A methionine on a helix of the target, a non-specific lipid-transfer protein from rosids, is the landmark of this binding site. Around it lie serines, prolines, a lysine and several aliphatic side chains.

Target sequence: MTCMHLLLFIIAEKLKDLSASRVHAMSCSEAVTTLMPCVPFVVGSDPRPTASCCLGVKTVNDQATTKEDRRALCECLKKAGPALGAKPEKAKQLPGLCGIKVPVPIDPNIDCNKIDL

The binder is a 92-residue minibinder that starts from this sequence: NNNQKEDEDRKIAALAILRKEMEKLKAKIRKAYKKEGKDKEGKAAVKELDGVKYEFQVRILQAEPEKREAVLEEGIKELKKAAKILIAQAKN

A model of the two together, with the target as the first chain:
Amino acid sequence: MTCMHLLLFIIAEKLKDLSASRVHAMSCSEAVTTLMPCVPFVVGSDPRPTASCCLGVKTVNDQATTKEDRRALCECLKKAGPALGAKPEKAKQLPGLCGIKVPVPIDPNIDCNKIDL
Amino acid sequence: NNNQKEDEDRKIAALAILRKEMEKLKAKIRKAYKKEGKDKEGKAAVKELDGVKYEFQVRILQAEPEKREAVLEEGIKELKKAAKILIAQAKN
């Protein structure tokens, strides 16, 4: 790697750290509300997530930038999923179906302390 | 803090209560339509409850603690009202 390439990589990482996540830490209620359009898919009523669902997944994912944010989101979804009737196998498919790579698995049985992010 | 954690847990508990009532009502609708030989129509009918459920799920999440029980009760009442209409329609 050239010195210029390494420098651009370092600058890009620092710009990511200045993201809007520090301005708006999303509460559990806000995250669940944002993901409500996904409920028809994760309960098995609809065969595919809607565009609104996938936008919600991206929004929640983009807001969870620190390890603490991701662990809190994990604990939130772990409680909310069963309360809403989410099927684990459907919830696991959301990131892939939406084309979004998420560091926090959508799985009500996950150990949120095992998430090395 | 503890008050925020307790409030979030109460919201989740209210969502679970609404879901449990919804599942009971869907089973009643499906049974009524199957008895009339209209199983396909029964599947469509139970989907009409999803809109009502979704409205109240959002309202529960947004409700102040002192109003949340009233929102949940209203949601259950509206689900029962819609289910009663759908069950009556099975016989038409």

Every structure and binding outcome here comes from computation, with no measurement behind it.

At the start, the binder's first helix sets E8 and K11 against target S29, D9 and I12 against target K79, and L15, A16 and R19 along target A83 to G85. Its second helix brings Y54, Q57 and L61 to target M36. Each mutant changes the binder and is compared with the parent, the best design so far.

What happens when L15S puts a serine into the first helix?

Predicted binding is reduced. In the parent, L15 rests against target L84, whereas the mutant cannot be placed on the target with confidence. Serine is short and polar, so it probably fails to replace the hydrophobic contact between the leucines. The parent keeps L15.

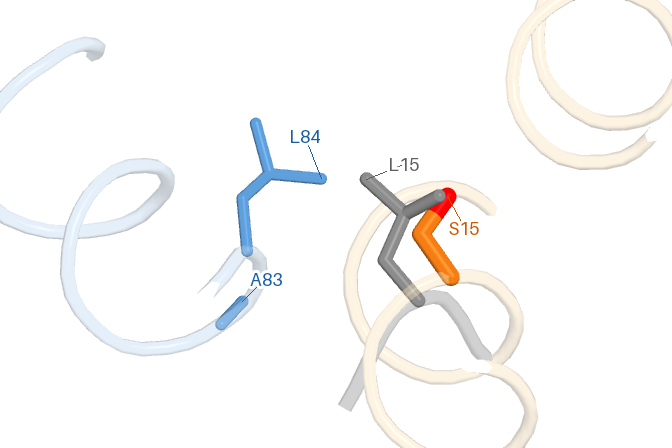
L15S is shown near target A83 and L84, with the old side chain in gray, the new one in orange and target residues in blue. Dashes in these pictures mark polar contacts in a single prediction; the text counts only contacts that most of the models share.

How does Q57I, in the second helix, compare with the parent?

It ranks about the same. Glutamine contacts target M36, and isoleucine reaches both M36 and L84. Elsewhere, binder I12 gains target A80, but binder L15 loses target L84 and binder L61 loses target T33 and M36. The gains and losses may cancel, and the mutation is not kept.

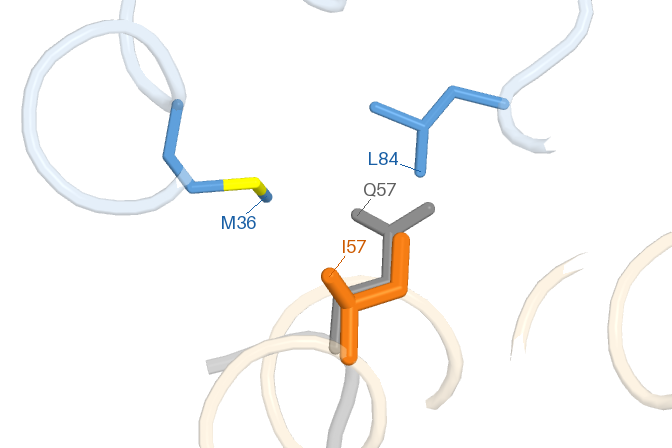
Q57I is shown beside target M36 and L84.

What does leucine do at the same position, in Q57L?

Predicted binding is essentially unchanged. Leucine also spans target M36 and L84, while binder I12 picks up target A80 and binder L61 parts from target M36. A more hydrophobic residue here seems to redistribute the packing with no net benefit to this parent, so Q57 stays.

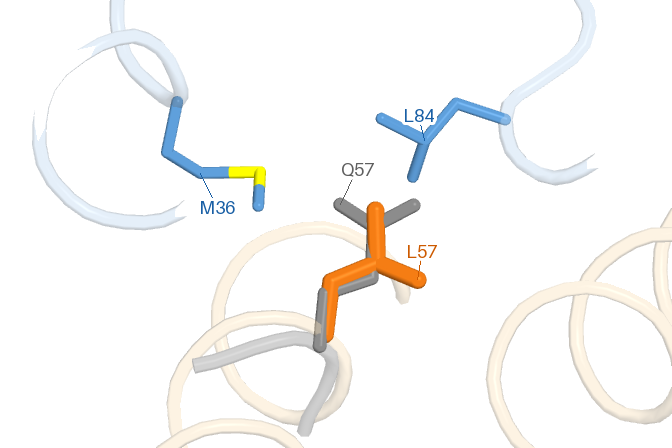
Q57L appears with target M36 and L84.

How does the first helix take R19I?

The mutant underperforms in silico and is dropped. Arginine lies against target L84 and G85, where a helix gives way to a loop, but no reliable arrangement emerges with isoleucine. A branched, nonpolar side chain may be a poor match for the backbone polar groups usually exposed at a helix end.

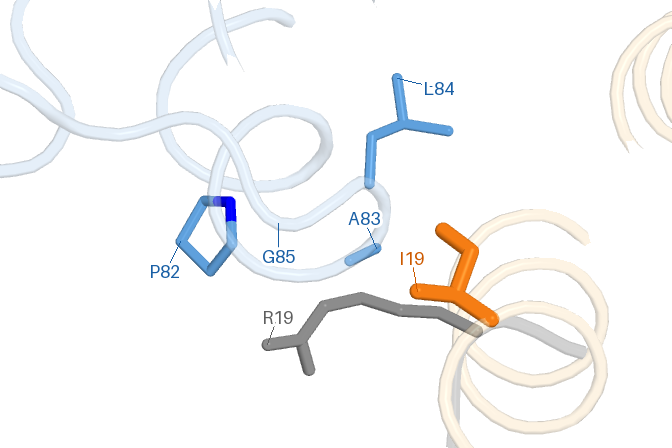
R19I is laid onto the parent's pose, beside target P82, A83, L84 and G85.

What follows when E8L replaces an acid in the first helix with leucine?

The mutation is predicted to weaken binding. Glutamate touches target S29 and hydrogen-bonds to its side chain and backbone. Leucine's side chain can form no such bonds, which may be why the mutant's placement is uncertain. E8 remains in the parent.

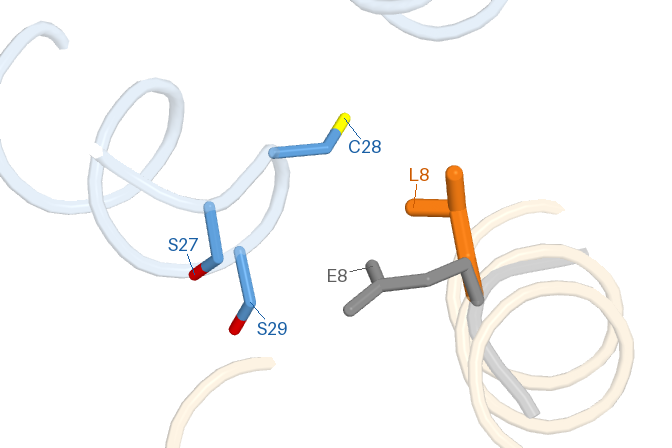
E8L is shown with target S27, C28 and S29.

Where does L61G, in the second helix, rank?

It ranks lower than the parent, so L61 is retained. The leucine lies across target S29, V32, T33 and M36, and the glycine mutant has no dependable binding geometry. Removing the side chain probably uncovers this patch, and glycine's flexibility may also loosen the binder's helix.

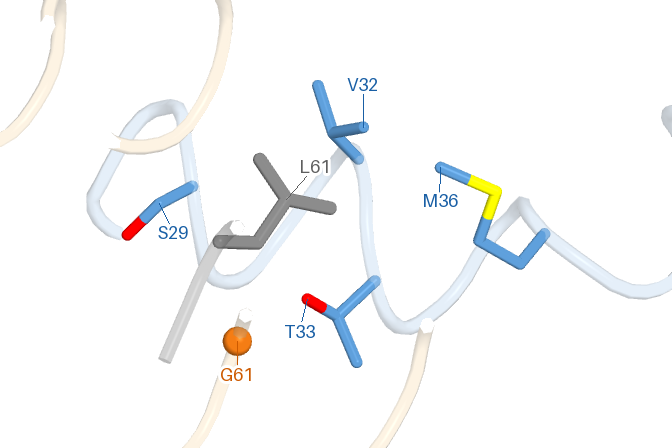
L61G is shown opposite target S29, V32, T33 and M36.

What is the effect of N3D, near the binder's amino terminus?

Predicted binding stays about level. Neither asparagine nor aspartate makes a lasting contact with the target, so the added charge appears to have no partner. Binder L61 loses its contact with target M36 at no evident cost. The parent stays as it is.

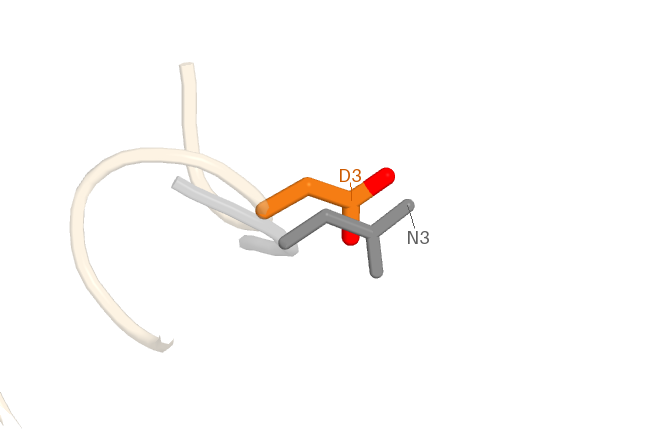
N3D is shown with no target residue close enough to be drawn.

How does the charge reversal E48K fare?

The mutant roughly matches the parent in silico and is not adopted. This second-helix position has no consistent contact with the target as either glutamate or lysine, which probably explains why the sign of its charge matters so little.

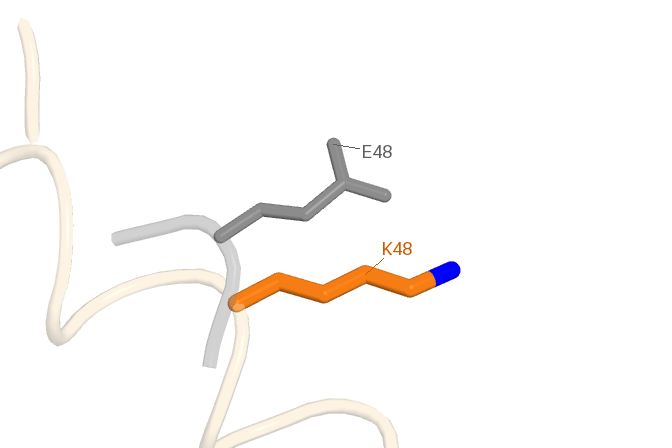
E48K is shown with no target residue within drawing range.

What comes of I12M, in the first helix?

The ranking hardly moves. Isoleucine leans on target K79, and the longer, more flexible methionine reaches target A80 and A83 as well. Meanwhile, binder L61 loses target M36, possibly offsetting the gain. Wider contact at one position need not improve the whole interface, and I12 stays.

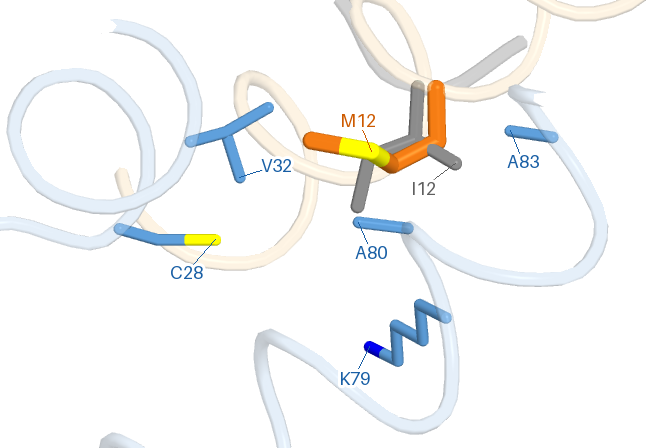
I12M is shown among target C28, V32, K79, A80 and A83.

Does A16G, one turn further along, alter the prediction?

Predicted binding is about unchanged. Alanine's methyl group meets target A83, which glycine only grazes, and binder I12 gains a contact with target A80. The methyl contact seems either minor or readily compensated. The parent keeps A16.

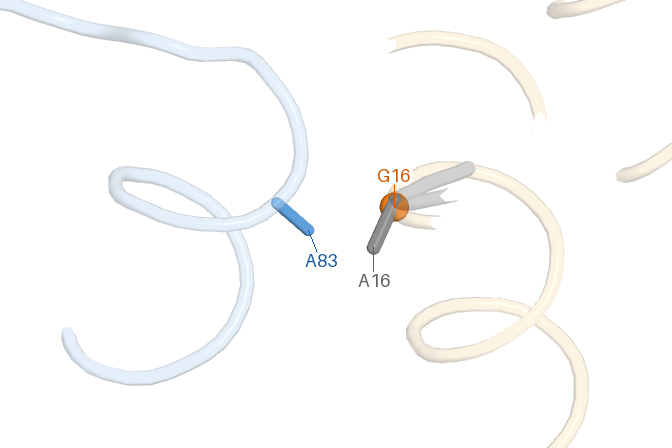
A16G is shown next to target A83.

What happens when E8K brings a positive charge to position 8?

The mutant ranks lower and is set aside. No trustworthy placement replaces the one in which glutamate hydrogen-bonds to target S29. Like leucine, charged lysine cannot accept hydrogen bonds through its side chain, which suggests that this part of the target favors an acceptor.

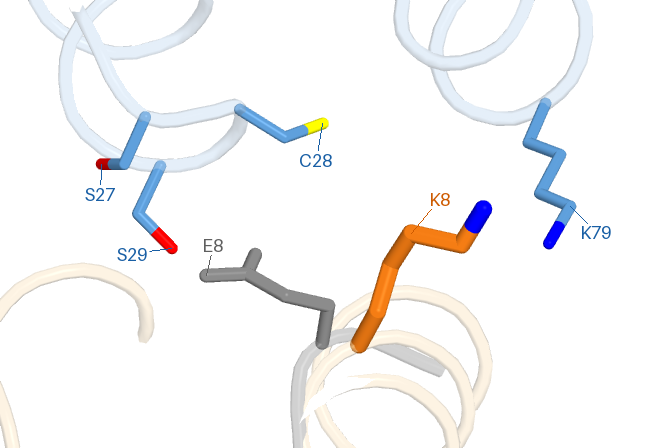
E8K is laid onto the parent's pose, near target S27, C28, S29 and K79.

How does asparagine fare at position 19, in R19N?

Predicted binding is greatly improved, and this mutant becomes the parent. Where arginine pressed against target L84 and G85, asparagine only skims P82 to G85. Elsewhere, binder L15 gains target A83, binder D50 hydrogen-bonds to target S45, and binder K53 hydrogen-bonds to the backbone of target L84. Binder Q57 and L61 lose target M36 and T33, respectively. A compact polar residue plausibly lets both helices settle more favorably around the target's helix end.

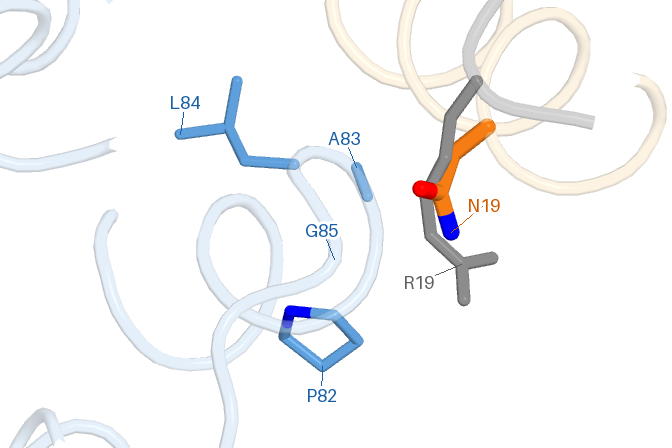
R19N is shown alongside target P82, A83, L84 and G85.

What does an aromatic ring do there, in N19Y?

It is predicted to weaken binding sharply. Asparagine's light touch on target P82 to G85 gives way to a complex that cannot be modelled with confidence. Tyrosine may be too bulky for the space, consistent with asparagine's advantage over arginine. N19 is retained.

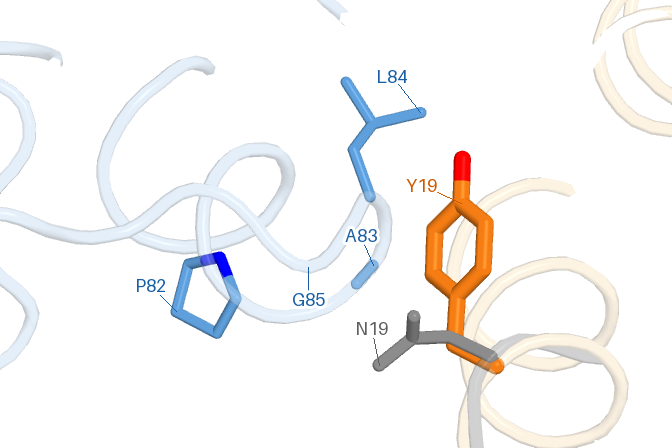
N19Y is laid onto the parent's pose, beside target P82, A83, L84 and G85.

Where does E8D, which shortens the acid by one carbon, rank?

It ranks higher and is carried forward with R19N. In the parent, E8 now touches target C28 and S29 without its earlier hydrogen bonds. Aspartate keeps those contacts and hydrogen-bonds to S29 and the backbone of C28. The shorter acid seems better placed at the start of this target helix, where backbone NH groups tend to be available. Binder Q4 also gains target S27, while binder Q57 regains target M36 and hydrogen-bonds to the backbone of target L84.

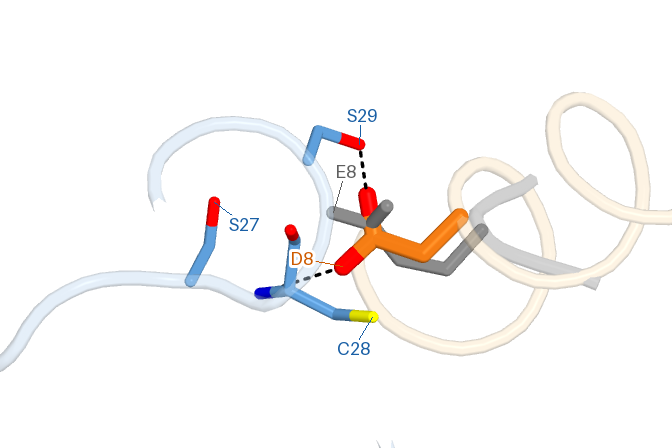
E8D is shown with target S27, C28 and S29.

How does N19I compare with this parent?

It underperforms by a wide margin in silico, so N19 stays. Isoleucine sits against target L84, which asparagine only brushed, and binder L15 loses its own contact with that leucine. The branched side chain may displace a more useful neighbor. Taken together, the variants at position 19 point to a preference for a small, polar residue.

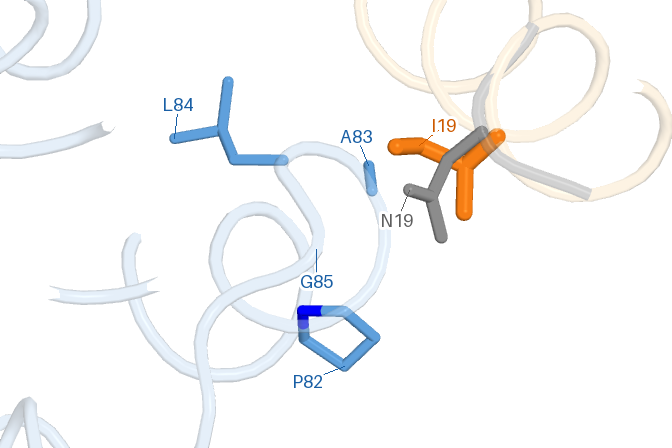
N19I appears beside target P82, A83, L84 and G85.

What is the effect of K53L, in the second helix?

Predicted binding is greatly reduced. Lysine donates a hydrogen bond to the backbone of target L84, whereas leucine makes no persistent contact with the target. Carbonyl groups at the end of a helix often lack partners, and lysine's reach and amino group probably suit that setting. The parent keeps K53.

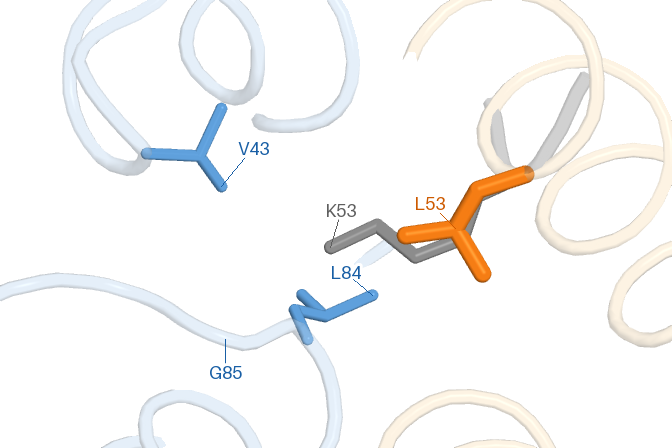
K53L is shown near target V43, L84 and G85.

What does Q57L do now that the parent carries D8 and N19?

This time it ranks far lower and is discarded. Both side chains contact target M36 and L84, but leucine cannot make glutamine's hydrogen bond to the L84 backbone. Binder Y54 also loses a hydrogen bond to the backbone of target M36. The starting design has neither bond to lose, which probably explains why the same mutation is neutral there.

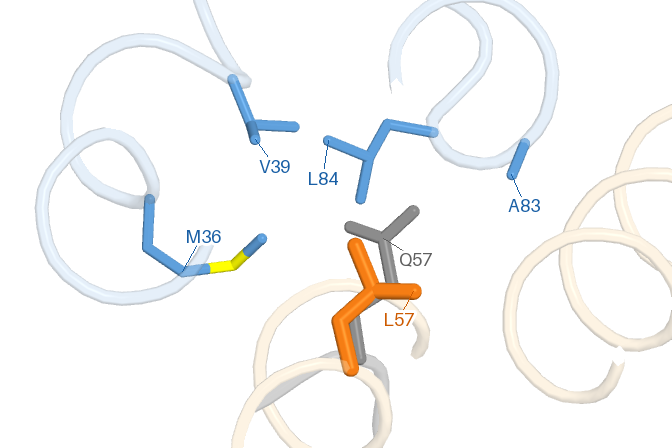
Q57L is shown among target M36, V39, A83 and L84.

How does D50G, which removes a side chain from the second helix, fare?

The mutant outperforms the parent in silico and replaces it. By this stage, D50 has only marginal contact with target V43 and S45, and glycine has no stable contact at all. However, binder K47 gains a salt bridge with target D46. Removing the aspartate may ease repulsion near that acidic loop residue, or free K47 to pair with it.

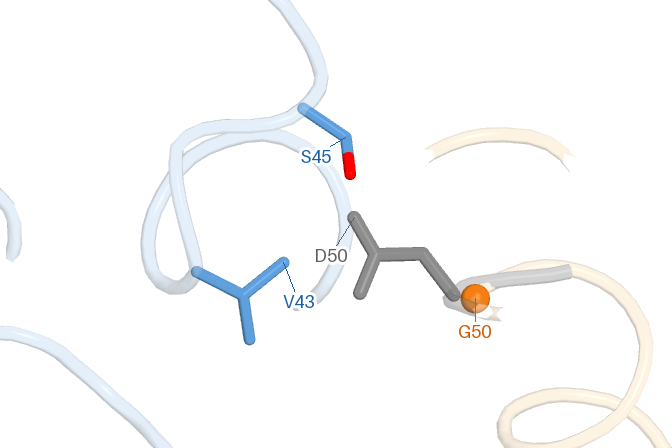
D50G is shown next to target V43 and S45.

The best design overall carries E8D, R19N and D50G. It ranks far higher than the start, and its interface is predicted with confidence.

Final sequence: NNNQKEDDDRKIAALAILNKEMEKLKAKIRKAYKKEGKDKEGKAAVKELGGVKYEFQVRILQAEPEKREAVLEEGIKELKKAAKILIAQAKN

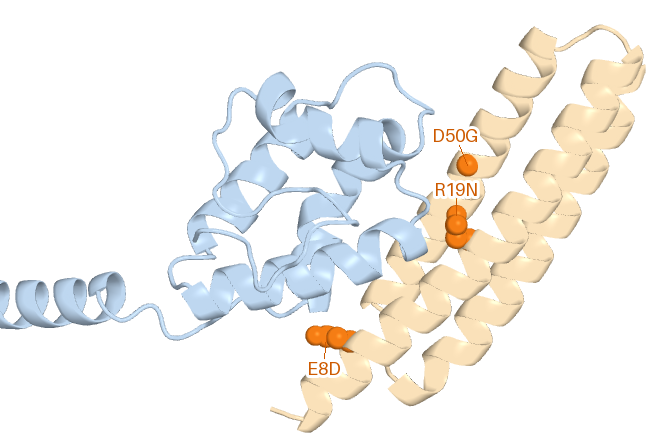
The whole final complex is shown with the target in pale blue, the binder in pale orange and the side chains that differ from the start as orange spheres.

What, then, does this target want from a binder? The predictions favor a hydrophobic center bordered by hydrogen bonds to the target's backbone. Binder L15 covers target A83 and L84, and binder L61 covers target V32 and M36. Both positions appear to need a substantial nonpolar side chain. At position 8, a short acid best suits target C28 and S29, while K53 and Q57 supply hydrogen-bond donors for the backbone of target L84.

Binder Y54 lies along target M36, V39 and P40, and binder D9 and K47 form salt bridges with target K79 and D46, respectively, although no mutant tests these positions directly. The predictions also favor leaving room, with a compact polar asparagine at binder position 19 and glycine over aspartate at 50. The mutations tried at 3, 12, 16 and 48 make little difference.

For predicted binding, the things to avoid are bulky or branched nonpolar residues at 19, leucine or lysine at 8, much smaller residues at 15 or 61, and leucine at 53 or 57 once those positions hydrogen-bond to the target's backbone.